The target is a bacterial GNAT-family N-acetyltransferase, and the sequence may be just one domain of it.

Target: MINPLYRVERLRREHNRDNFDSGEPSLNEFLKRFARQNDEKGLGRTYVAVFDENPLEIAGYYTLSSGAVEFEKVLENLPKYPVPIVHLGRLAVSVSAQGFGIGKLLFFDALRRTMNVAGEIGVFAVEVYTLNQSAKEFYLKYGFAELTDDEFHLYLPMKKLRKLFENE

Starting binder, a 76-residue minibinder: MRKLSEKEQEELKERIIKYIKENRGNFDEDEQEMLDLLIEKIKNLKDLPSGVFAQYASPIGLEIYKKIRKEIEEEN

Modelled complex:
């Protein structure tokens, strides 16, 4: 229902990006230097988790954008067109905020936001490219499946995604 | 879909690094910095999960990964 310690919101100029440290330098640099620029250019949206007690301090973030995958990469019988998807591009949690369930919070926020977008435009699935086997196992637990092109390239059809929110 | 051997993974890493260095002038300044961080990350990896390329230097890093992986798969 609610998480009184944390909320997820769109990245704003007031958020403190300069000291964010996920342990992955490129993910730190993206938030610091490129995330707002990409938003302005329409290349992607960045959402941040913040503590209610310190609402300008970023505990973690994810990015969403639109995209398509080739129909051959999906093991379902689909029309021979590019398959519309939502791309969950980056997901990072501050080292100081790890262990508080922030990654799972961001993940479910991304899925809920995708479900809302899919109510307005055609979206077949959420896709993700995972950083390692541990991340992959997390996504598999929630019903993601491999696309045929790459074992670390996963997708979750909207039908399965909606079921996650029906049963809580 | 085909898993790459240990030899193919090392070849993939070497080719990606070489491609980035040889084509550095074709990337803008921000891309160059992100690709440098990508190189530092992958130098120490034994296996190259596609998510590293997608998250470290998207979109250009993932495009480079896909191109060179496809070349290796077709050669072998």
């Amino acid at each position: 229902m609610i998480n009184p310690l944390y909320r997820v919101e769109r990245l704003r100029r007031e958020h403190n990006r300069d000291n964010f440290d996920s342990g992955e330098p490129s993910l730190n640099e993206f938030l610091k230097r490129f995330a707002r620029q990409n938003d302005e250019k329409g290349l992607g949206r960045t959402y941040v988790a913040v503590f209610d007690e310190n609402p300008l301090e970023i505990a973690g973030y994810y990015t969403l954008s639109s995209g398509a995958v080739e129909f051959e990469k999906v093991l379902e019988n689909l029309p021979k067109y590019p398959v519309p998807i939502v791309h969950l591009g980056r997901l990072a949690v501050s080292v100081s905020a790890q262990g508080f369930g922030i990654g799972k919070l961001l993940f479910f926020d991304a899925l809920r936001r995708t479900m809302n977008v899919a109510g307005e435009i055609g979206v077949f699935a959420v896709e993700v490219y995972t950083l390692n086997q541990s991340a992959k196992e997390f996504y598999l637990k929630y019903g993601f499946a491999e696309l045929t092109d790459d074992e670390f390239h996963l997708y979750l059809p909207m039908k399965k995604l909606r079921k996650l929110f029906e049963n809580e | 879909m085909r898993k790459l051997s240990e030899k193919e993974q090392e070849e993939l890493k070497e080719r990606i690094i070489k491609y980035i260095k040889e084509n550095r002038g074709n990337f803008d300044e921000d891309e160059q910095e992100m690709l440098d961080l990508l190189i530092e990350k992958i130098k120490n990896l034994k296996d190259l999960p596609s998510g590293v390329f997608a998250q470290y230097a998207s979109p250009i890093g993932l495009e480079i990964y896909k191109k060179i992986r496809k070349e290796i798969e077709e050669e072998n």

Every structure and every outcome below is computed, not measured; nobody has checked any of these effects at the bench.

## Trial 1: Glu33→Pro

Once Glu33→Pro is made in the starting design, which serves as the first template, the interaction with the target is predicted to be badly undermined. Glu33 sits on the binder's helix 2 and forms a salt bridge with the target's Arg33 (same number, different chains). Proline has no charge to offer that arginine, which is a likely part of the problem. The model finds no placement for this variant that can be trusted, so there are no new contacts to read. The template stays as it was.

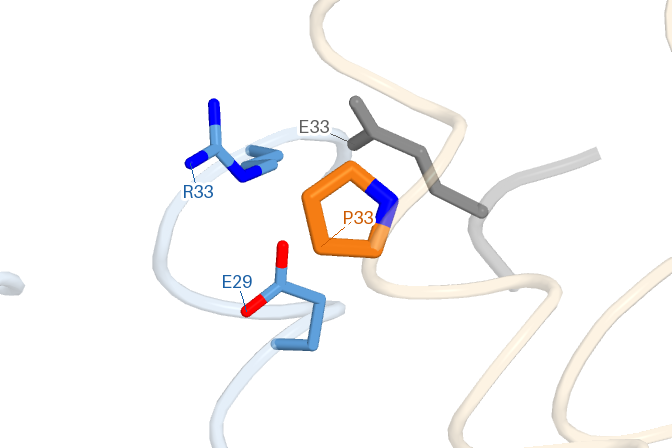
Close-up of Glu33→Pro, with the old side chain in gray, the new one in orange and the target's Glu29 and Arg33 in blue. In every panel, a dashed line is a polar contact in that particular model; a bond that most other predictions lack is treated as absent in the text.

## Trial 2: Leu37→Tyr + Lys41→Arg + Ser50→Arg + Gly51→Asp

As a result of Leu37→Tyr + Lys41→Arg + Ser50→Arg + Gly51→Asp, predicted affinity decreases by a large margin. In the template, two of these residues are on helix 2: Leu37 rests against the target's Pro25, Ser26 and Glu29, and Lys41 forms a salt bridge with Glu24. The other two are on helix 3: Ser50 touches Tyr129 and hydrogen-bonds to Asp150, while Gly51 pairs backbone to backbone with Thr130. The variant has no reliable modelled pose, so the damage can't be divided among the four. One plausible contributor is Gly51→Asp, which adds a side chain where the template has none. All four are dropped.

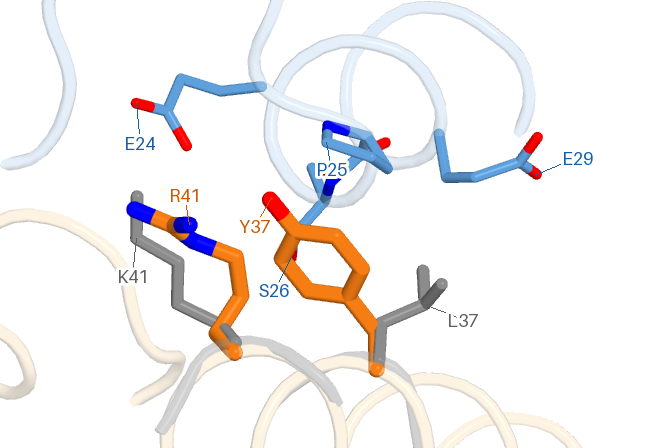
Close-up of Leu37→Tyr and Lys41→Arg, with the variant laid onto the earlier design's pose, near the target's Glu24, Pro25, Ser26 and Glu29.

## Trial 3: Met34→Leu + Pro49→Tyr + Tyr56→Ser + Ser58→Glu

The Met34→Leu + Pro49→Tyr + Tyr56→Ser + Ser58→Glu variant binds the target much worse, according to the prediction. Met34, on helix 2, covers the target's Phe34. Pro49, in the loop before helix 3, lies against Leu131, Asn132 and Phe152. Tyr56, on helix 3, does the most: it hydrogen-bonds to Glu24 through its side chain and to Ser26 through its backbone, and it also packs against both. Ser58, in the next loop, only grazes Arg90. Serine is much smaller than tyrosine and has no ring, so it probably can't fill the space at position 56. Again the model gives no dependable pose, and no single mutation can be blamed. The template is unchanged.

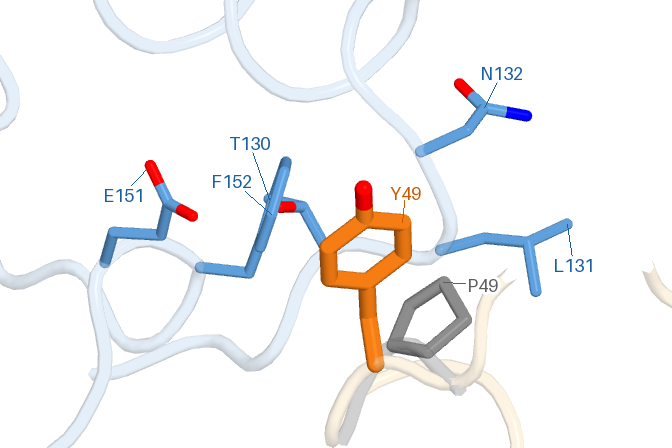
Close-up of Pro49→Tyr, with the target's Thr130, Leu131, Asn132, Glu151 and Phe152.

## Trial 4: Ala54→Gly + Gln55→His

Once Ala54→Gly + Gln55→His is made, the interaction with the target is undermined, by a plain margin in the prediction. Both residues are on helix 3. Ala54 packs against the target's Tyr129; glycine has lost the methyl group and makes only marginal contact there. Gln55 hydrogen-bonds to Arg90 through its backbone and to the backbone of Tyr129 through its side chain. His55 gives up both bonds, although its side chain now bonds to the backbone of Gly89 and Leu91. Farther away, the binder's Asp30 lets go of the target's Arg33 and pairs with the binder's own Lys41. The smaller residue at 54 may explain some of the loss, but the pair isn't separated here. Neither mutation is kept.

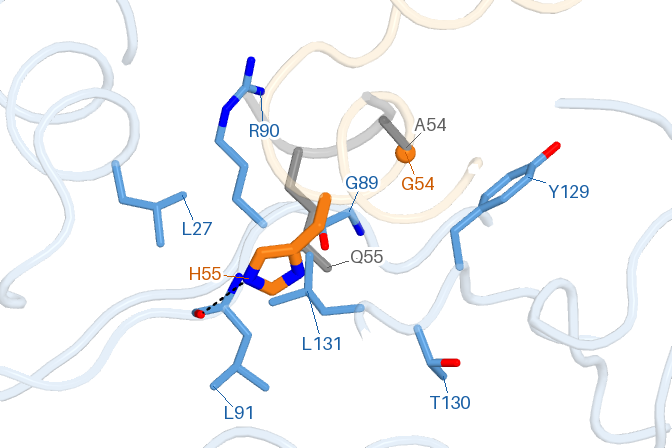
Close-up of Gln55→His and Ala54→Gly, with the target's Leu27, Gly89, Arg90, Leu91, Tyr129, Thr130 and Leu131.

## Trial 5: Arg69→Lys

As a result of Arg69→Lys, predicted affinity increases. Residue 69 is on helix 4, where the arginine forms a salt bridge with the target's Asp150. Lysine carries the same positive charge and keeps that bridge, and its side chain also hydrogen-bonds to the backbone of Asp149. That extra bond is a reasonable explanation for the gain. Small contacts appear elsewhere too: Lys3 on Glu151, Tyr56 on Leu27, and a hydrogen bond from the backbone of Ser58 to Arg90. Lys69 joins the template.

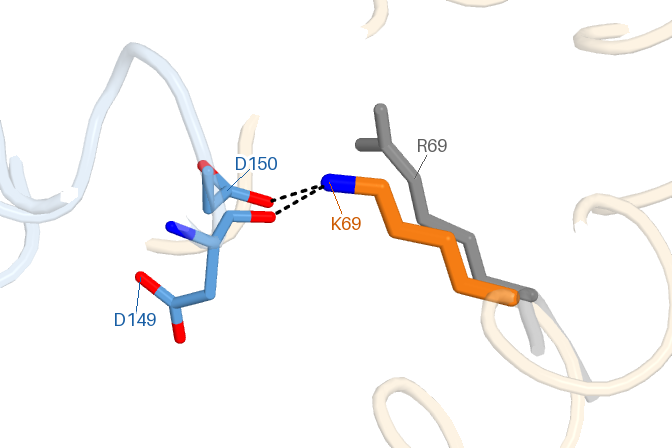
Close-up of Arg69→Lys, with the target's Asp149 and Asp150.

## Trial 6: Gly51→Thr + Leu62→Val

The Gly51→Thr + Leu62→Val variant binds the target far worse, as modelled. Gly51, on helix 3, pairs backbone to backbone with the target's Thr130. Leu62, on helix 4, packs against Tyr129. Threonine brings bulk to a position that has no side chain in the template, and that may be what hurts, as it may have with aspartate in trial 2. Valine is also smaller than leucine, and with no reliable pose the two effects can't be told apart. The template keeps Gly51 and Leu62.

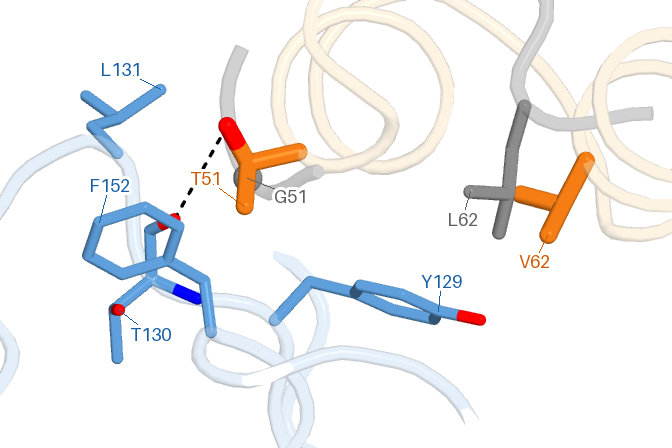
Close-up of Gly51→Thr and Leu62→Val, with the target's Tyr129, Thr130, Leu131 and Phe152.

## Trial 7: Leu37→Phe + Gln55→His + Ser58→Gly + Lys66→Arg

Once Leu37→Phe + Gln55→His + Ser58→Gly + Lys66→Arg is made, the interaction is predicted to be plainly undermined. On helix 2, residue 37 shifts from the target's Pro25 to Glu29. His55 keeps the main hydrogen bonds of Gln55 this time and adds one to the backbone of Gly89. Gly58 loses the backbone hydrogen bond to Arg90. Arg66, on helix 4, still hydrogen-bonds to Tyr129, just as Lys66 does. Elsewhere, Tyr56 no longer touches Leu27 or Leu131, and Lys3 leaves Glu151. The losses are scattered, so the contacts don't show which mutation is responsible. None is carried forward.

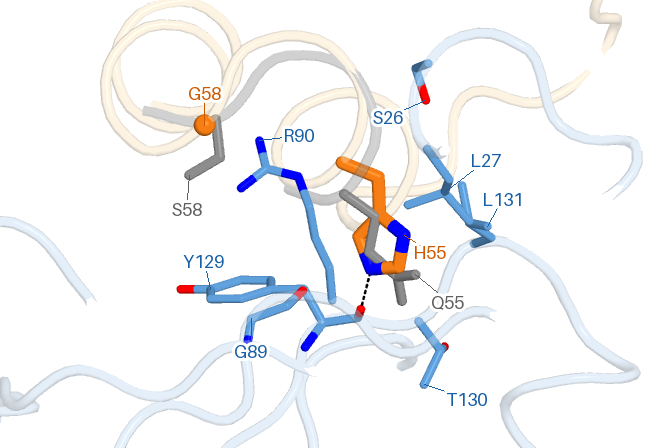
Close-up of Gln55→His and Ser58→Gly, with the target's Ser26, Leu27, Gly89, Arg90, Tyr129, Thr130 and Leu131.

## Trial 8: Lys41→Arg + Ala57→Asp

As a result of Lys41→Arg + Ala57→Asp, predicted affinity decreases sharply. Lys41 holds the target's Glu24 in a salt bridge, and Ala57, on helix 3, only skims Arg90. On charge alone the variant looks harmless: arginine is still positive, and an aspartate near Arg90 might even seem helpful. There is no trustworthy pose, and the template's contacts don't explain so large a drop. Both mutations are discarded.

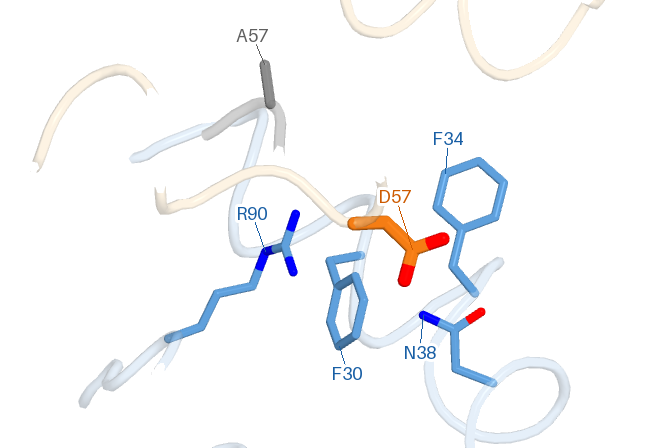
Close-up of Ala57→Asp, with the variant laid onto the earlier design's pose, near the target's Phe30, Phe34, Asn38 and Arg90.

## Trial 9: Leu62→Tyr

The Leu62→Tyr variant binds the target worse, probably, and by a plain margin. Tyr62 still packs against the target's Tyr129, so the direct contact survives. Around it, though, Ser50 stops touching Tyr129, Tyr56 leaves Leu27, and the backbone of Ser58 loses its bond to Arg90. New contacts with Ser26, from Leu37 and from the backbone of Tyr56, don't appear to make up for this. Tyrosine is larger than leucine, and the extra bulk may be disturbing its neighbors. Leu62 stays in the template.

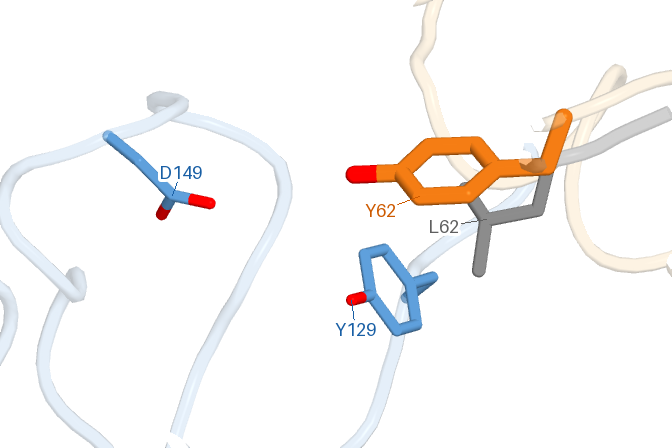
Close-up of Leu62→Tyr, with the target's Tyr129 and Asp149.

## Trial 10: Lys3→Arg + Met34→Val

Once Lys3→Arg + Met34→Val is made, the interaction with the target is strengthened, in the model's estimate. Residue 3 is in the loop at the binder's N-terminus. Lys3 merely lies against the target's Glu151, whereas Arg3 also forms a salt bridge with it. On helix 2, Val34 covers Phe34 just as Met34 does. The new charge pairing is the visible change and may account for the gain, though valine's share isn't isolated. Both mutations enter the template, alongside Lys69.

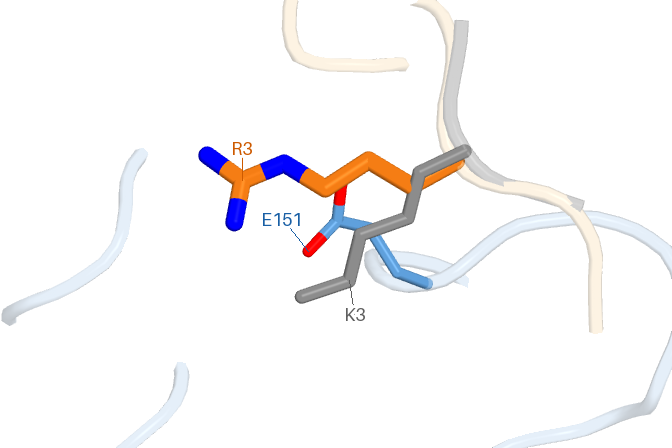
Close-up of Lys3→Arg, with the target's Glu151.

## Trial 11: Ser50→Pro

As a result of Ser50→Pro, predicted affinity decreases by a wide margin. Ser50 starts helix 3, touching the target's Tyr129 and hydrogen-bonding to Asp150. Pro50 actually packs against more of the target (Tyr129, Asp150 and Phe152), but the hydrogen bond is gone. Proline's side chain has no polar group to replace it, which probably matters next to a charged aspartate. Leu37 also loses Pro25 and Glu29, and Pro49 loses Asn132. The template keeps Ser50.

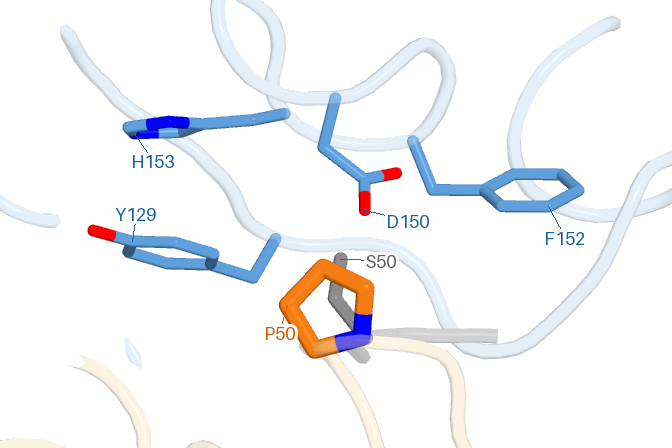
Close-up of Ser50→Pro, with the target's Tyr129, Asp150, Phe152 and His153.

## Trial 12: Asp30→Glu + Pro49→Ser + Val52→Glu + Lys69→Gln

The Asp30→Glu + Pro49→Ser + Val52→Glu + Lys69→Gln variant binds the target far worse, by prediction. Asp30, on helix 2, forms a salt bridge with the target's Arg33 and packs against Phe34. Pro49 covers Leu131, Asn132 and Phe152, and Val52, on helix 3, lightly touches Thr130 and Leu131. Lys69 is the residue that grips Asp149 and Asp150. Glutamine is uncharged and can't form that salt bridge, a likely contributor. The pose is unreliable, however, and four mutations are mixed together. All are rejected.

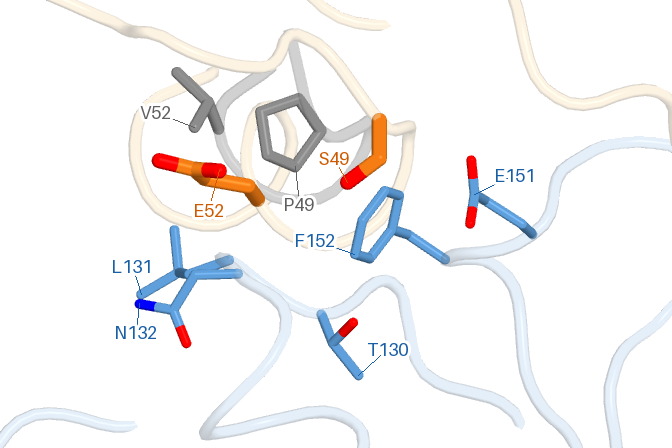
Close-up of Pro49→Ser and Val52→Glu, with the variant laid onto the earlier design's pose, near the target's Thr130, Leu131, Asn132, Glu151 and Phe152.

## Trial 13: Asp30→Val + Tyr56→Val

Once Asp30→Val + Tyr56→Val is made, the interaction is predicted to be severely undermined. Val30 still packs against the target's Phe34 but has no salt bridge with Arg33. Val56 keeps only Ser26, losing the hydrogen bond to Glu24 and the packing on Glu24, Leu27 and Leu131. Valine offers neither a charge at 30 nor a polar aromatic ring at 56, which fits the drop, though the two losses can't be weighed separately. The template holds on to Asp30 and Tyr56.

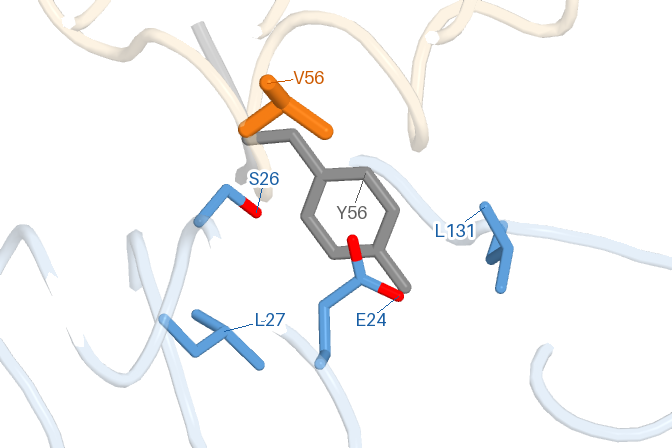
Close-up of Tyr56→Val, with the target's Glu24, Ser26, Leu27 and Leu131.

## Trial 14: Glu33→Ala + Glu73→Tyr

As a result of Glu33→Ala + Glu73→Tyr, predicted affinity decreases a great deal. Ala33 has no lasting contact with the target, so the salt bridge to Arg33 disappears. Residue 73, near the end of helix 4, has no stable contact before or after. The lost charge at 33 is the likelier cause, in line with the proline result in trial 1, but Tyr73 isn't ruled out. Neither mutation is adopted.

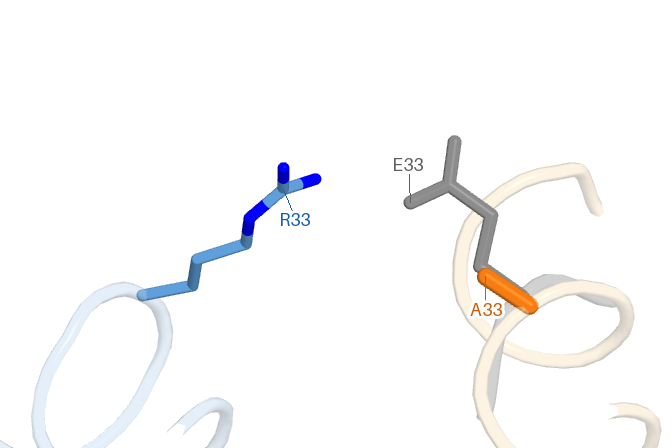
Close-up of Glu33→Ala, with the target's Arg33.

## Trial 15: Arg3→Lys + Val34→Met + Phe53→Met + Lys69→Arg

The Arg3→Lys + Val34→Met + Phe53→Met + Lys69→Arg variant binds the target worse, probably, by a plain margin. Three of these restore the starting residues. Lys3 still touches the target's Glu151 but without the salt bridge, and Arg69 keeps Asp150 but loses the hydrogen bond to the backbone of Asp149. Met34 covers Phe34 as before, and residue 53, on helix 3, has no steady target contact either way. The two lost polar contacts are a sensible explanation, and they mirror the gains in trials 5 and 10. The template stands.

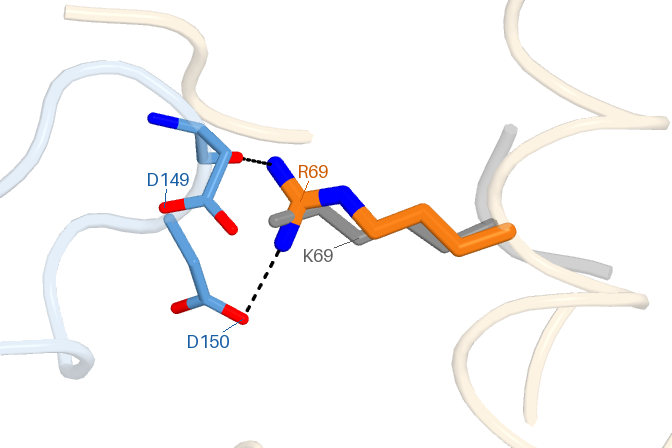
Close-up of Lys69→Arg, with the target's Asp149 and Asp150.

## Trial 16: Arg2→Lys + Glu11→Ile + Phe53→Met + Ser58→Gly

Once Arg2→Lys + Glu11→Ile + Phe53→Met + Ser58→Gly is made, the interaction with the target is predicted to be strengthened. Arg2, in the N-terminal loop, has no steady contact, whereas Lys2 forms a salt bridge with the target's Glu146 and packs against Thr148, Asp149 and Asp150. A positive charge suits this acidic patch, but arginine has one too, so charge alone doesn't explain the difference. Residues 11 (helix 1) and 53 make no steady contact before or after. Gly58 gives up the backbone bond to Arg90, Met1 leaves Glu146 and Glu151, and Lys66 loses its bond to Tyr129. The gain belongs to the set, and all four mutations join the template.

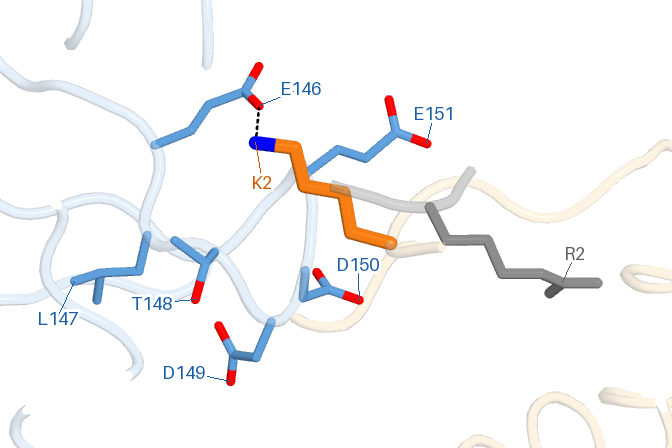
Close-up of Arg2→Lys, with the target's Glu146, Leu147, Thr148, Asp149, Asp150 and Glu151.

## The overall best

The template after trial 16 is the best design overall, and it is predicted to bind far better than the start. It carries Arg2→Lys, Lys3→Arg, Glu11→Ile, Met34→Val, Phe53→Met, Ser58→Gly and Arg69→Lys.

Final binder: MKRLSEKEQEILKERIIKYIKENRGNFDEDEQEVLDLLIEKIKNLKDLPSGVMAQYAGPIGLEIYKKIKKEIEEEN

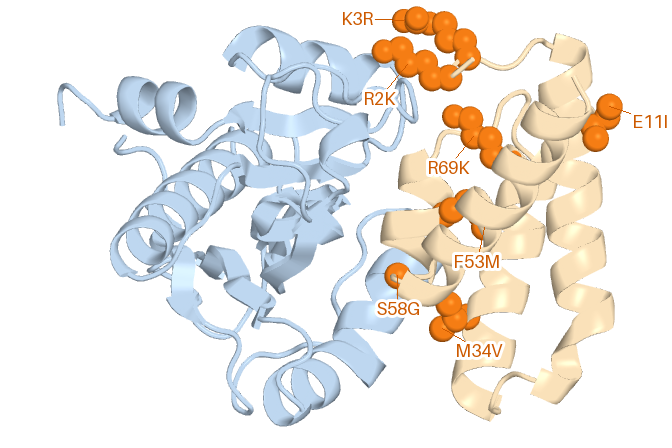
The whole final complex, with the target in pale blue, the binder in pale orange and the side chains that differ from the start as orange spheres.

## What this target wants from a binder

The predictions favor matching charges at both ends of the site. The target's Arg33 wants acidic residues on helix 2: keep Glu33, and keep Asp30 too, although its replacements were only tried in company. The acidic stretch from Glu146 to Glu151 wants positive side chains: Lys2, Arg3 and Lys69. At 69, lysine is favored over arginine, and uncharged glutamine looks risky.

Between those ends, fit matters more. Ser50 should stay small and able to hydrogen-bond to Asp150; proline there is strongly disfavored. Gly51 is best left alone, since both variants with a side chain there fared badly, though always alongside other mutations. Leu62 suits Tyr129, and tyrosine is a poorer choice. Tyr56 reaches Glu24, Ser26, Leu27 and Leu131, and neither serine nor valine looks like a substitute. Ala54, Gln55 and Pro49 also look worth keeping, with less certainty, because their mutations were never tested alone. The same goes for Leu37 and for Lys41, which pairs with Glu24.

Position 34 needs a hydrophobic residue against Phe34; valine and methionine both cover it.